The target was a helix-turn-helix transcriptional regulator from Carnobacterium.

Target sequence: MTTFDRIKKLADEHKISIAELERKLEFGNGIIRRWDKQNPASDKIVKVANFFDVTTDYLLGREADNKELTENDLSVLFRLNTDGLSEDKKKKVKEEMTRFMKYVIEDLKDDD

Starting antibody Fv, numbered sequentially along each chain: VH: DVQLQESGPSLVKPSQTLSLTCSVTGDSISSGPWSWIRKFPGNRLEYMGFVYPDGSTYYNPSLKSRISITRDTSKNQYYLDLNSVTTEDTATYYCANFFLRYWGQGTLVTVSA VL: DIVLTQSPATLSVTPGNSVSLSCRASQSVASFLHWYQQKSHESPRLLIKYASRRLSGIPSRFSGSGSGTDFTLSINSVETEDFGMYFCQQMTFLHRTFGGGTKLEIK

Co-folded model of the target and the binder:
Amino acid sequence: MTTFDRIKKLADEHKISIAELERKLEFGNGIIRRWDKQNPASDKIVKVANFFDVTTDYLLGREADNKELTENDLSVLFRLNTDGLSEDKKKKVKEEMTRFMKYVIEDLKDDD
Amino acid sequence: DVQLQESGPSLVKPSQTLSLTCSVTGDSISSGPWSWIRKFPGNRLEYMGFVYPDGSTYYNPSLKSRISITRDTSKNQYYLDLNSVTTEDTATYYCANFFLRYWGQGTLVTVSA
Amino acid sequence: DIVLTQSPATLSVTPGNSVSLSCRASQSVASFLHWYQQKSHESPRLLIKYASRRLSGIPSRFSGSGSGTDFTLSINSVETEDFGMYFCQQMTFLHRTFGGGTKLEIK
């Protein structure tokens, strides 16, 4: 479930369209739609969170997203670092990635 | 809070080993991995490598044959050794934590005959 | 190595105006891009981690955006204390690379 999906759900609950939300917040057309594939700018996600009276963590799905983000991030990082390698080399990279990702997960939980 | 401080010589002759110490306070070096970075004249930053709590390391491939990063948990310090230096190793050297959130003040090391 | 290209190399701005600094990666780094400020005679200061996560204590006029290969650091209403060097840095795995930097200077 993306940040766009969460905002779309809130907008539907409040009986406004994404386009109406963008106008009320003085965003450019289609800005919120990009958040199905891109991370939102911090200043813009805060404006949306304030409009719906929710936290930015809720919109970003961090309570549930830590697990999803980690799995997607591991898959992307694995592909970035293993393309073109033999299976033996891929196994070594996976072992190092497991260790590396333990620290990334801790850093993602530490927002301060 | 966490503080890091580099120490060591400011002048090293070519072909010698550059040796630096990072002293960490406010956290145990066993809590995570710790890094070395350097900044060349002209504002180019280069990541050098890190040491895990168990003593295993990662090194920048460009430095692999010359670099060693070690630690001493009893002193809460970790170390950089860079062998066979040339004038191209003249830089400001920084220690930092794994995620480069906390940095030392940096120490300029000049390699000159 | 993943090459990070920052532009412009130098950006002259009058305090009170807003600016955007660009960082482009030679291949996707997903959201694993971080922004640093470094003033003269100081150590780098982490501003934004994971493309858009501003650290505690960093003024709200700083924001980051982008993913994949194109990233932006925005500074709304630049203050005199903001002048200095800005670096992007990627951490997709064990090796890290830095951009060449953008110098933000008073116009």

Nothing was tested at the bench; every structure and every effect on binding is a model's prediction.

## Variant 1: Light-chain CDR-L1 and CDR-L3

We begin with light-chain S31F, F32L and T92A. Computed binding went up relative to the starting design.

Ser31 had made no consistent contact, whereas Phe31 lay against the target's Lys67, Glu68, Leu69 and Leu108. Next door, Phe32 had rested on target Asp73 and Leu77, and the smaller Leu32 met Leu69 instead. In CDR-L3, Thr92 had touched target Leu77 and Leu80, while Ala92 hydrogen-bonded to Asn81 through its backbone.

Covering the target's leucines with a large ring plausibly helped. However, the pose shifted too, bringing heavy-chain Phe50 onto target Phe100, so no single mutation can take the credit. All three were carried forward as the running best.

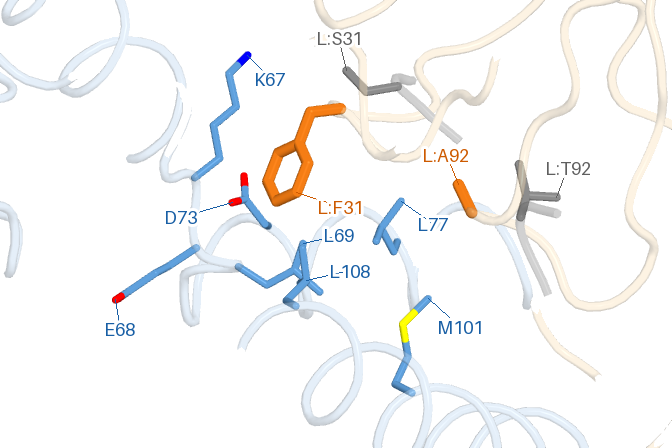
Light-chain S31F and T92A with target residues including Lys67, Leu69, Leu77 and Leu108, showing old side chains in gray, new ones in orange and the target in blue. Here and below, any dashes link polar atoms that lie close in one sampled model; the text goes by what most predictions agree on, which may be fewer bonds.

## Variant 2: Light-chain positions 28, 56 and 92

Light-chain S28R, S56T and A92G together were inferior to the running best by the score.

Ser28 had only grazed target Leu80, and Arg28 merely brushed Leu80 and Asp53, forming no salt bridge. Thr56, like the serine before it, hydrogen-bonded with target Asp112. Gly92 lost the backbone hydrogen bond to target Asn81 and hardly reached Phe100. Glycine can make that bond in principle, so its flexibility may have loosened CDR-L3. The mutations were dropped.

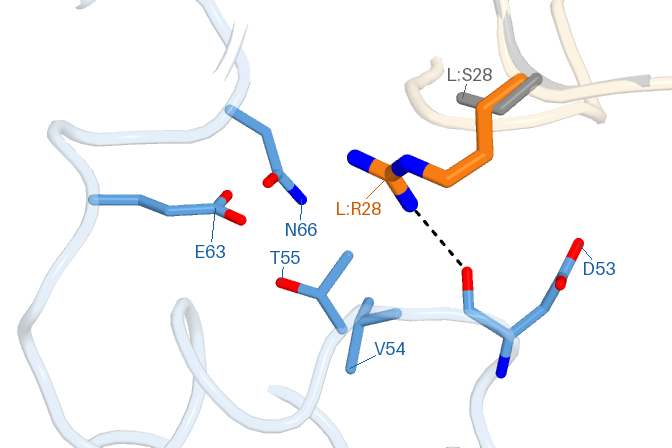
Light-chain S28R near target Asp53, Val54 and Thr55, with the old binder laid onto the new pose.

## Variant 3: CDR-H2 and CDR-L2

Next came heavy-chain D54L and S56E with light-chain Y50K. The combination was predicted to be very harmful.

The complex could not be placed reliably, so we can only consider what was removed. In CDR-H2, Asp54 had formed a salt bridge with target Arg99, and Ser56 a hydrogen bond to it. Light-chain Tyr50 had lain against target Val104, Asp107 and Leu108 while hydrogen-bonding to Asp107. Leucine cannot pair with a charge, and lysine lacks tyrosine's flat face, so separate anchors may have failed at once. The running best stood.

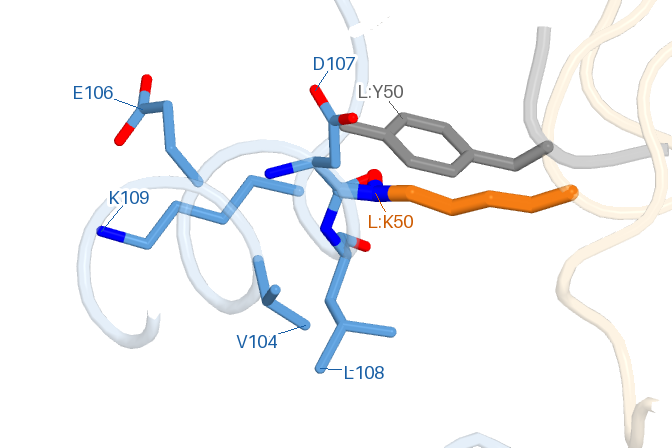
Light-chain Y50K with target Val104, Asp107 and Leu108.

## Variant 4: Heavy-chain positions 33 and 52, light-chain 52

With heavy-chain P33T and Y52F and light-chain S52G, computed binding went down sharply.

The local contacts hardly explain this. Thr33 retained proline's contact with target Tyr103 and added a hydrogen bond, and Phe52 sat against Arg99 and Tyr103 as tyrosine had. Light-chain position 52 only skimmed the target around Asp65, before and after. Elsewhere, heavy-chain Phe50 left target Phe100, and light-chain Ser56 lost its bond to Asp112. Proline's rigidity or tyrosine's hydroxyl may have mattered, but that is conjecture. Nothing was kept.

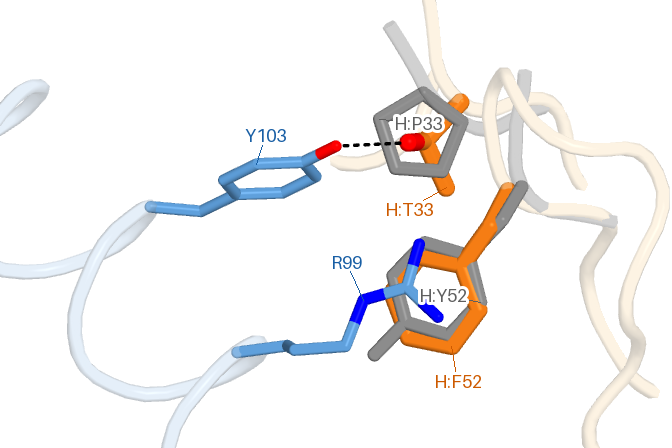
Heavy-chain Y52F and P33T with target Arg99 and Tyr103, the old binder laid onto the new pose.

## Variant 5: CDR-H1 and CDR-H3

Heavy-chain G32R and F99W were predicted to be harmless, though no better than the running best.

Gly32 had been at the fringe of target Tyr103, and Arg32 was equally marginal beside Glu106. In CDR-H3, Trp99 preserved phenylalanine's contacts with target Tyr103 and Asp107 and added a hydrogen bond to the Tyr103 backbone, while light-chain Ser56 lost its bond to Asp112. There was evidently room for a larger ring, but no net reward, and the pair was left behind.

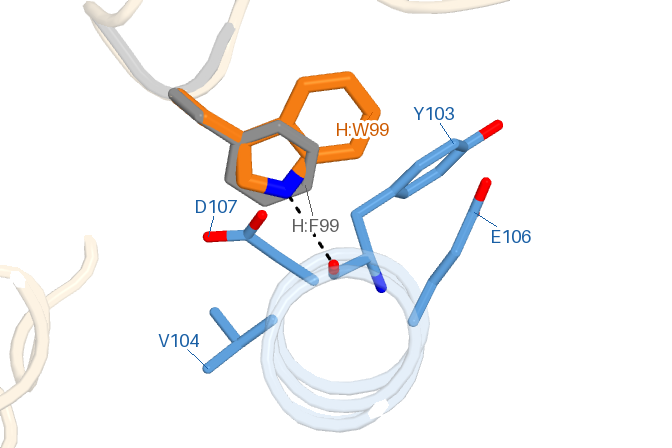
Heavy-chain F99W with target Tyr103, Val104, Glu106 and Asp107.

## Variant 6: Light-chain position 93

Light-chain F93N, made alone, was superior by the score.

In the running best, this CDR-L3 phenylalanine had leaned on target Leu80 and Asn81. Asn93 stayed against Asn81 and hydrogen-bonded to it. An amide can both donate and accept hydrogen bonds, which probably suited this polar neighbor better than a ring did. Light-chain Ala30 also gained contact with target Leu77, although the Ser56 bond to Asp112 disappeared. This variant became the running best.

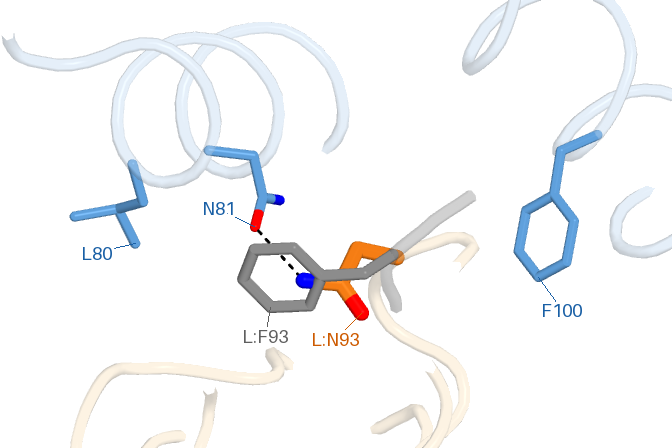
Light-chain F93N with target Leu80, Asn81 and Phe100.

## Variant 7: CDR-H1 and CDR-L2

Pairing heavy-chain P33F with light-chain A51F gave a design far inferior by the score.

Phe33 touched target Tyr103 just as proline had, and light-chain position 51 had no lasting contact in either form. The losses lay elsewhere: heavy-chain Phe50 came off target Phe100, light-chain Ala30 off Leu77, and light-chain Phe31 off Glu68. The added bulk may have disturbed the surrounding loops. As in variant 4, replacing Pro33 coincided with losing the Phe50 contact, though neither variant isolated it. Both mutations were discarded.

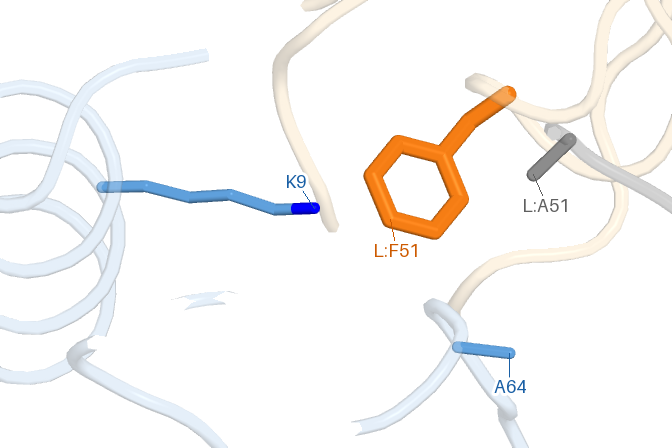
Light-chain A51F with target Lys9 and Ala64.

## Variant 8: Heavy-chain position 98

Heavy-chain F98L left computed binding essentially unchanged.

Leu98 nestled against target Phe100 and Tyr103, as phenylalanine had, and neighboring heavy-chain Phe99 picked up Val104. This CDR-H3 site apparently accepted a hydrophobic side chain whether or not it was aromatic. The running best retained Phe98.

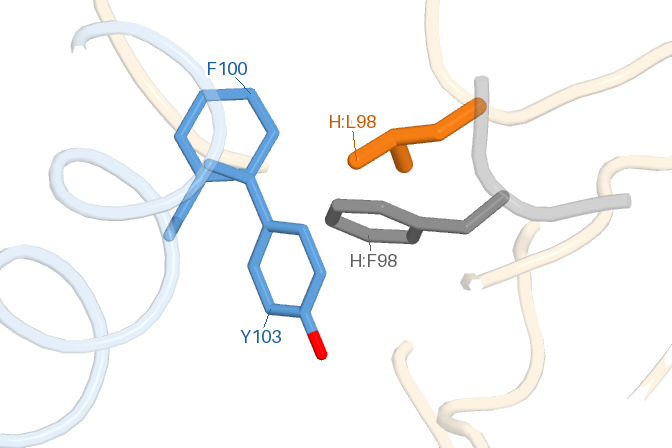
Heavy-chain F98L with target Phe100 and Tyr103.

## Variant 9: Light-chain position 94

Light-chain L94I was level with the running best by the score.

Leu94 in CDR-L3 had covered target Glu96, Met97 and Phe100. Its isomer held on to Glu96 and Phe100 but not Met97, while light-chain Ala92 gained contact with Leu77 and a backbone hydrogen bond to Asn81. These small exchanges may have canceled out. The mutation was not adopted.

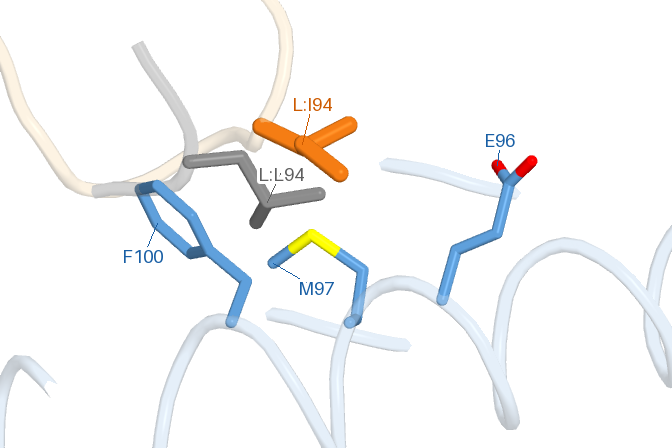
Light-chain L94I with target Glu96, Met97 and Phe100.

## Variant 10: Light-chain positions 52 and 96

For light-chain S52T and R96M, the prediction was neutral.

Thr52 kept serine's hydrogen bond to the backbone of target Ala64, though it no longer pressed against that residue. Met96 lay on target Phe100, as arginine had, suggesting that a long side chain could serve there without a positive charge. The running best stayed as it was.

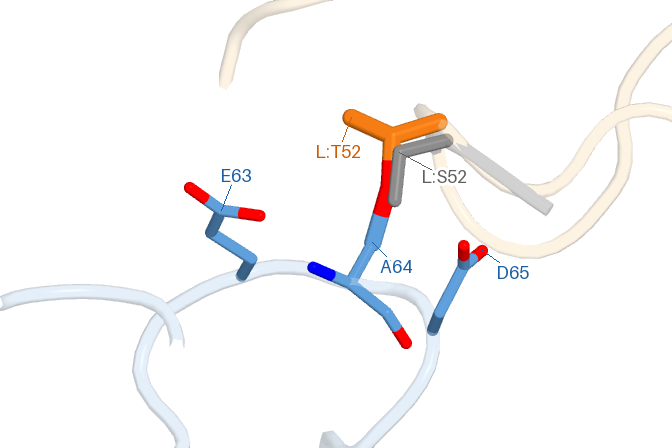
Light-chain S52T with target Glu63, Ala64 and Asp65.

## Variant 11: CDR-H2, CDR-L2 and CDR-L3

Heavy-chain P53L and D54G were combined with light-chain A51I and L94R. Computed binding went down steeply.

No trustworthy pose emerged. Pro53 had scarcely reached target Tyr103, and Ala51 had no stable contact, but either could have shaped its loop. D54G removed the charge that paired with target Arg99. L94R put a charge where leucine had met the nonpolar Met97 and Phe100, albeit with Glu96 nearby. Any of these could have contributed, and none was retained.

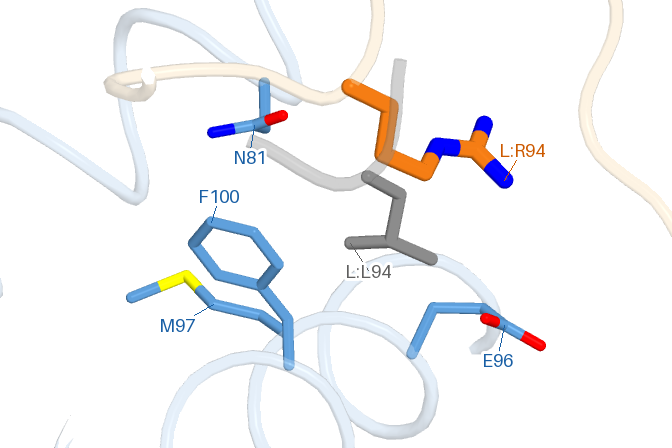
Light-chain L94R with target Asn81, Glu96, Met97 and Phe100.

## Variant 12: Heavy-chain position 50 and CDR-L2

Heavy-chain F50A with light-chain Y50R and R53I was predicted to be strongly harmful.

Ala50 could not reach target Phe100, where phenylalanine had rested. Light-chain Arg50 formed a salt bridge with target Asp107 and still touched Leu108, but lost tyrosine's contact with Val104. Ile53, having no polar group in its side chain, gave up arginine's hydrogen bonds to the backbone of target Leu108 and Asp110.

The pose moved as well, breaking the links from heavy-chain Asp54 to target Arg99 and from light-chain Asn93 to Asn81. The new salt bridge apparently could not repay all that, and the variant was set aside.

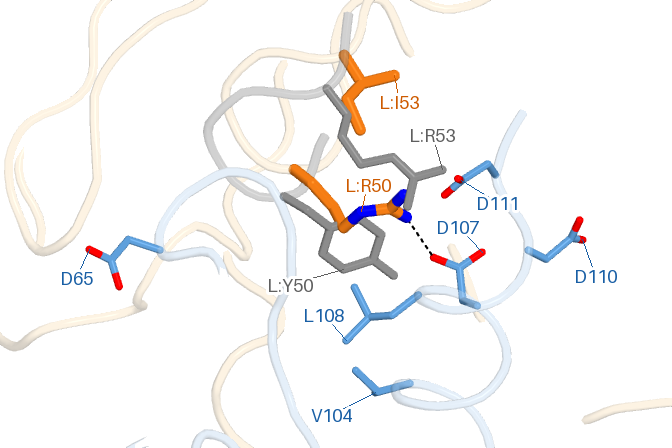
Light-chain Y50R and R53I with target residues including Val104, Asp107, Leu108 and Asp110.

## Variant 13: Light-chain positions 50 and 93

By the score, light-chain Y50L plus N93S was greatly inferior to the running best.

Leu50 held only target Leu108, losing tyrosine's contact with Val104 and its hydrogen bond to Asp107. Ser93 was perhaps too short to reproduce asparagine's bond to target Asn81, and only brushed it. Light-chain Leu32 traded target Met101 for Val104, while light-chain Ala30 and Met91 lost Leu77 and Phe100, respectively. Each mutation removed a hydrogen bond, so the blame cannot be divided. Tyr50 and Asn93 stayed.

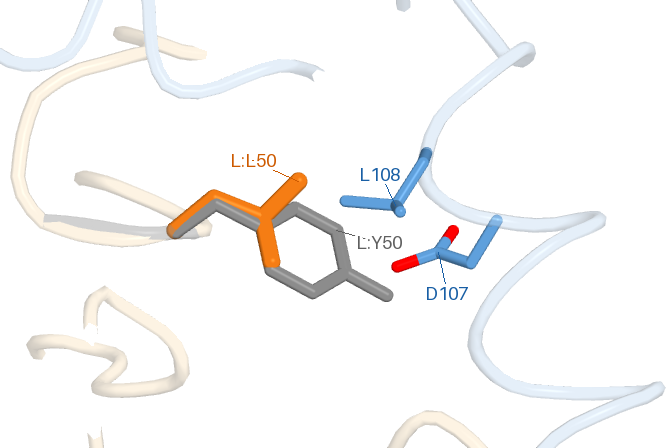
Light-chain Y50L with target Asp107 and Leu108, the old binder laid onto the new pose.

## Variant 14: Light-chain positions 91 and 94

Light-chain M91S and L94P, both in CDR-L3, were predicted to be helpful.

Met91 had pressed on target Phe100 and Val104, which Ser91 only skimmed. Pro94 maintained leucine's contacts with target Met97 and Phe100 but released Glu96. The gains appeared elsewhere: heavy-chain Phe99 reached target Val104, light-chain Ala92 reached Leu77, and light-chain Lys49 hydrogen-bonded to the Asp110 backbone.

Proline may have steadied the loop, or the smaller serine may have let the target settle more comfortably. Both mutations entered the running best.

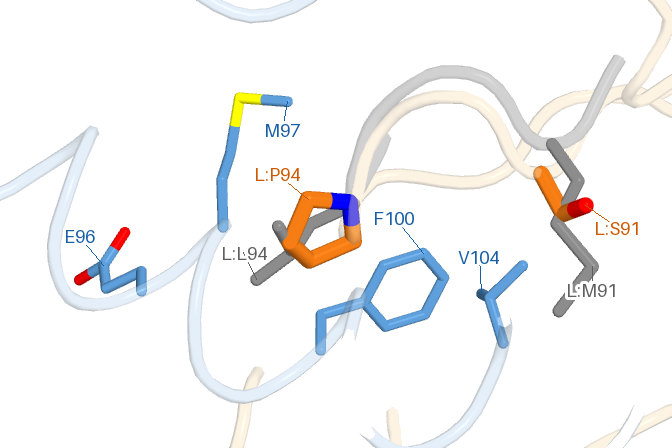
Light-chain L94P and M91S with target Glu96, Met97, Phe100 and Val104.

## Variant 15: CDR-H2, CDR-H3 and CDR-L1

With heavy-chain Y58F, F98L and F99M and light-chain A30L, computed binding went up.

Tyr58 had hardly met target Glu96, whereas Phe58 lay against it. Leu98 again preserved the contacts with target Phe100 and Tyr103, and Met99 kept Val104 and Asp107 while letting go of Tyr103. Light-chain Leu30 extended alanine's contact with target Leu77 to include Asp73. Heavy-chain Tyr52 also gained a hydrogen bond to the target's Phe100 backbone, and light-chain Gln27 reached Leu80, although light-chain Leu32 and Ala92 lost Met101 and Leu77, respectively.

Since F98L alone had been neutral, the benefit probably involved the other mutations or their combination. All four were kept.

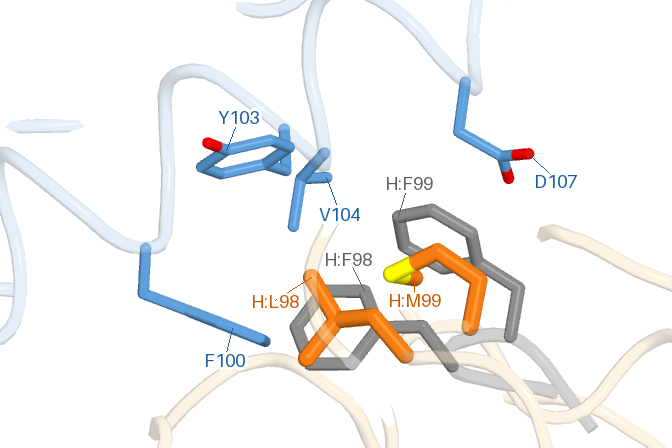
Heavy-chain F99M and F98L with target Phe100, Tyr103, Val104 and Asp107.

## What the predictions favored

Variant 15 was the overall best, far superior to the start by the score and with a confidently modelled interface. It carried heavy-chain Y58F, F98L and F99M, and light-chain A30L, S31F, F32L, M91S, T92A, F93N and L94P.

Final sequence: VH: DVQLQESGPSLVKPSQTLSLTCSVTGDSISSGPWSWIRKFPGNRLEYMGFVYPDGSTFYNPSLKSRISITRDTSKNQYYLDLNSVTTEDTATYYCANLMLRYWGQGTLVTVSA VL: DIVLTQSPATLSVTPGNSVSLSCRASQSVLFLLHWYQQKSHESPRLLIKYASRRLSGIPSRFSGSGSGTDFTLSINSVETEDFGMYFCQQSANPHRTFGGGTKLEIK

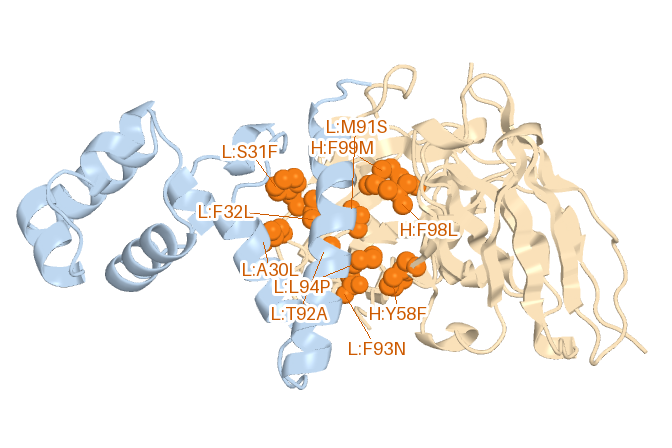
The whole final complex, with the target pale blue, the binder pale orange and side chains that differ from the start as orange spheres.

The predictions favored nonpolar cover for the target's helical surface at Met97, Phe100, Tyr103 and Val104, supplied by heavy-chain Pro33, Phe50, Tyr52, Leu98 and Met99 and light-chain Pro94. Aromatic rings were dispensable at heavy-chain 98 and 99. Hydrophobic residues at light-chain 30 to 32 extended that cover to target Leu69, Leu77 and Leu108.

Around this core, they favored matched polar partners: heavy-chain Asp54 and Ser56 for target Arg99, light-chain Asn93 and the Ala92 backbone for Asn81, and light-chain Arg53 for the backbone at Leu108 and Asp110. Light-chain Tyr50 served both purposes, with its ring against target Val104 and Leu108 and a hydrogen bond to Asp107.

The changes to be wary of were replacing heavy-chain Pro33 or Asp54, replacing light-chain Tyr50, and enlarging light-chain Ala51. Each appeared repeatedly in variants with large predicted losses, though always alongside other mutations. Arginines added where they only grazed the target brought no evident benefit.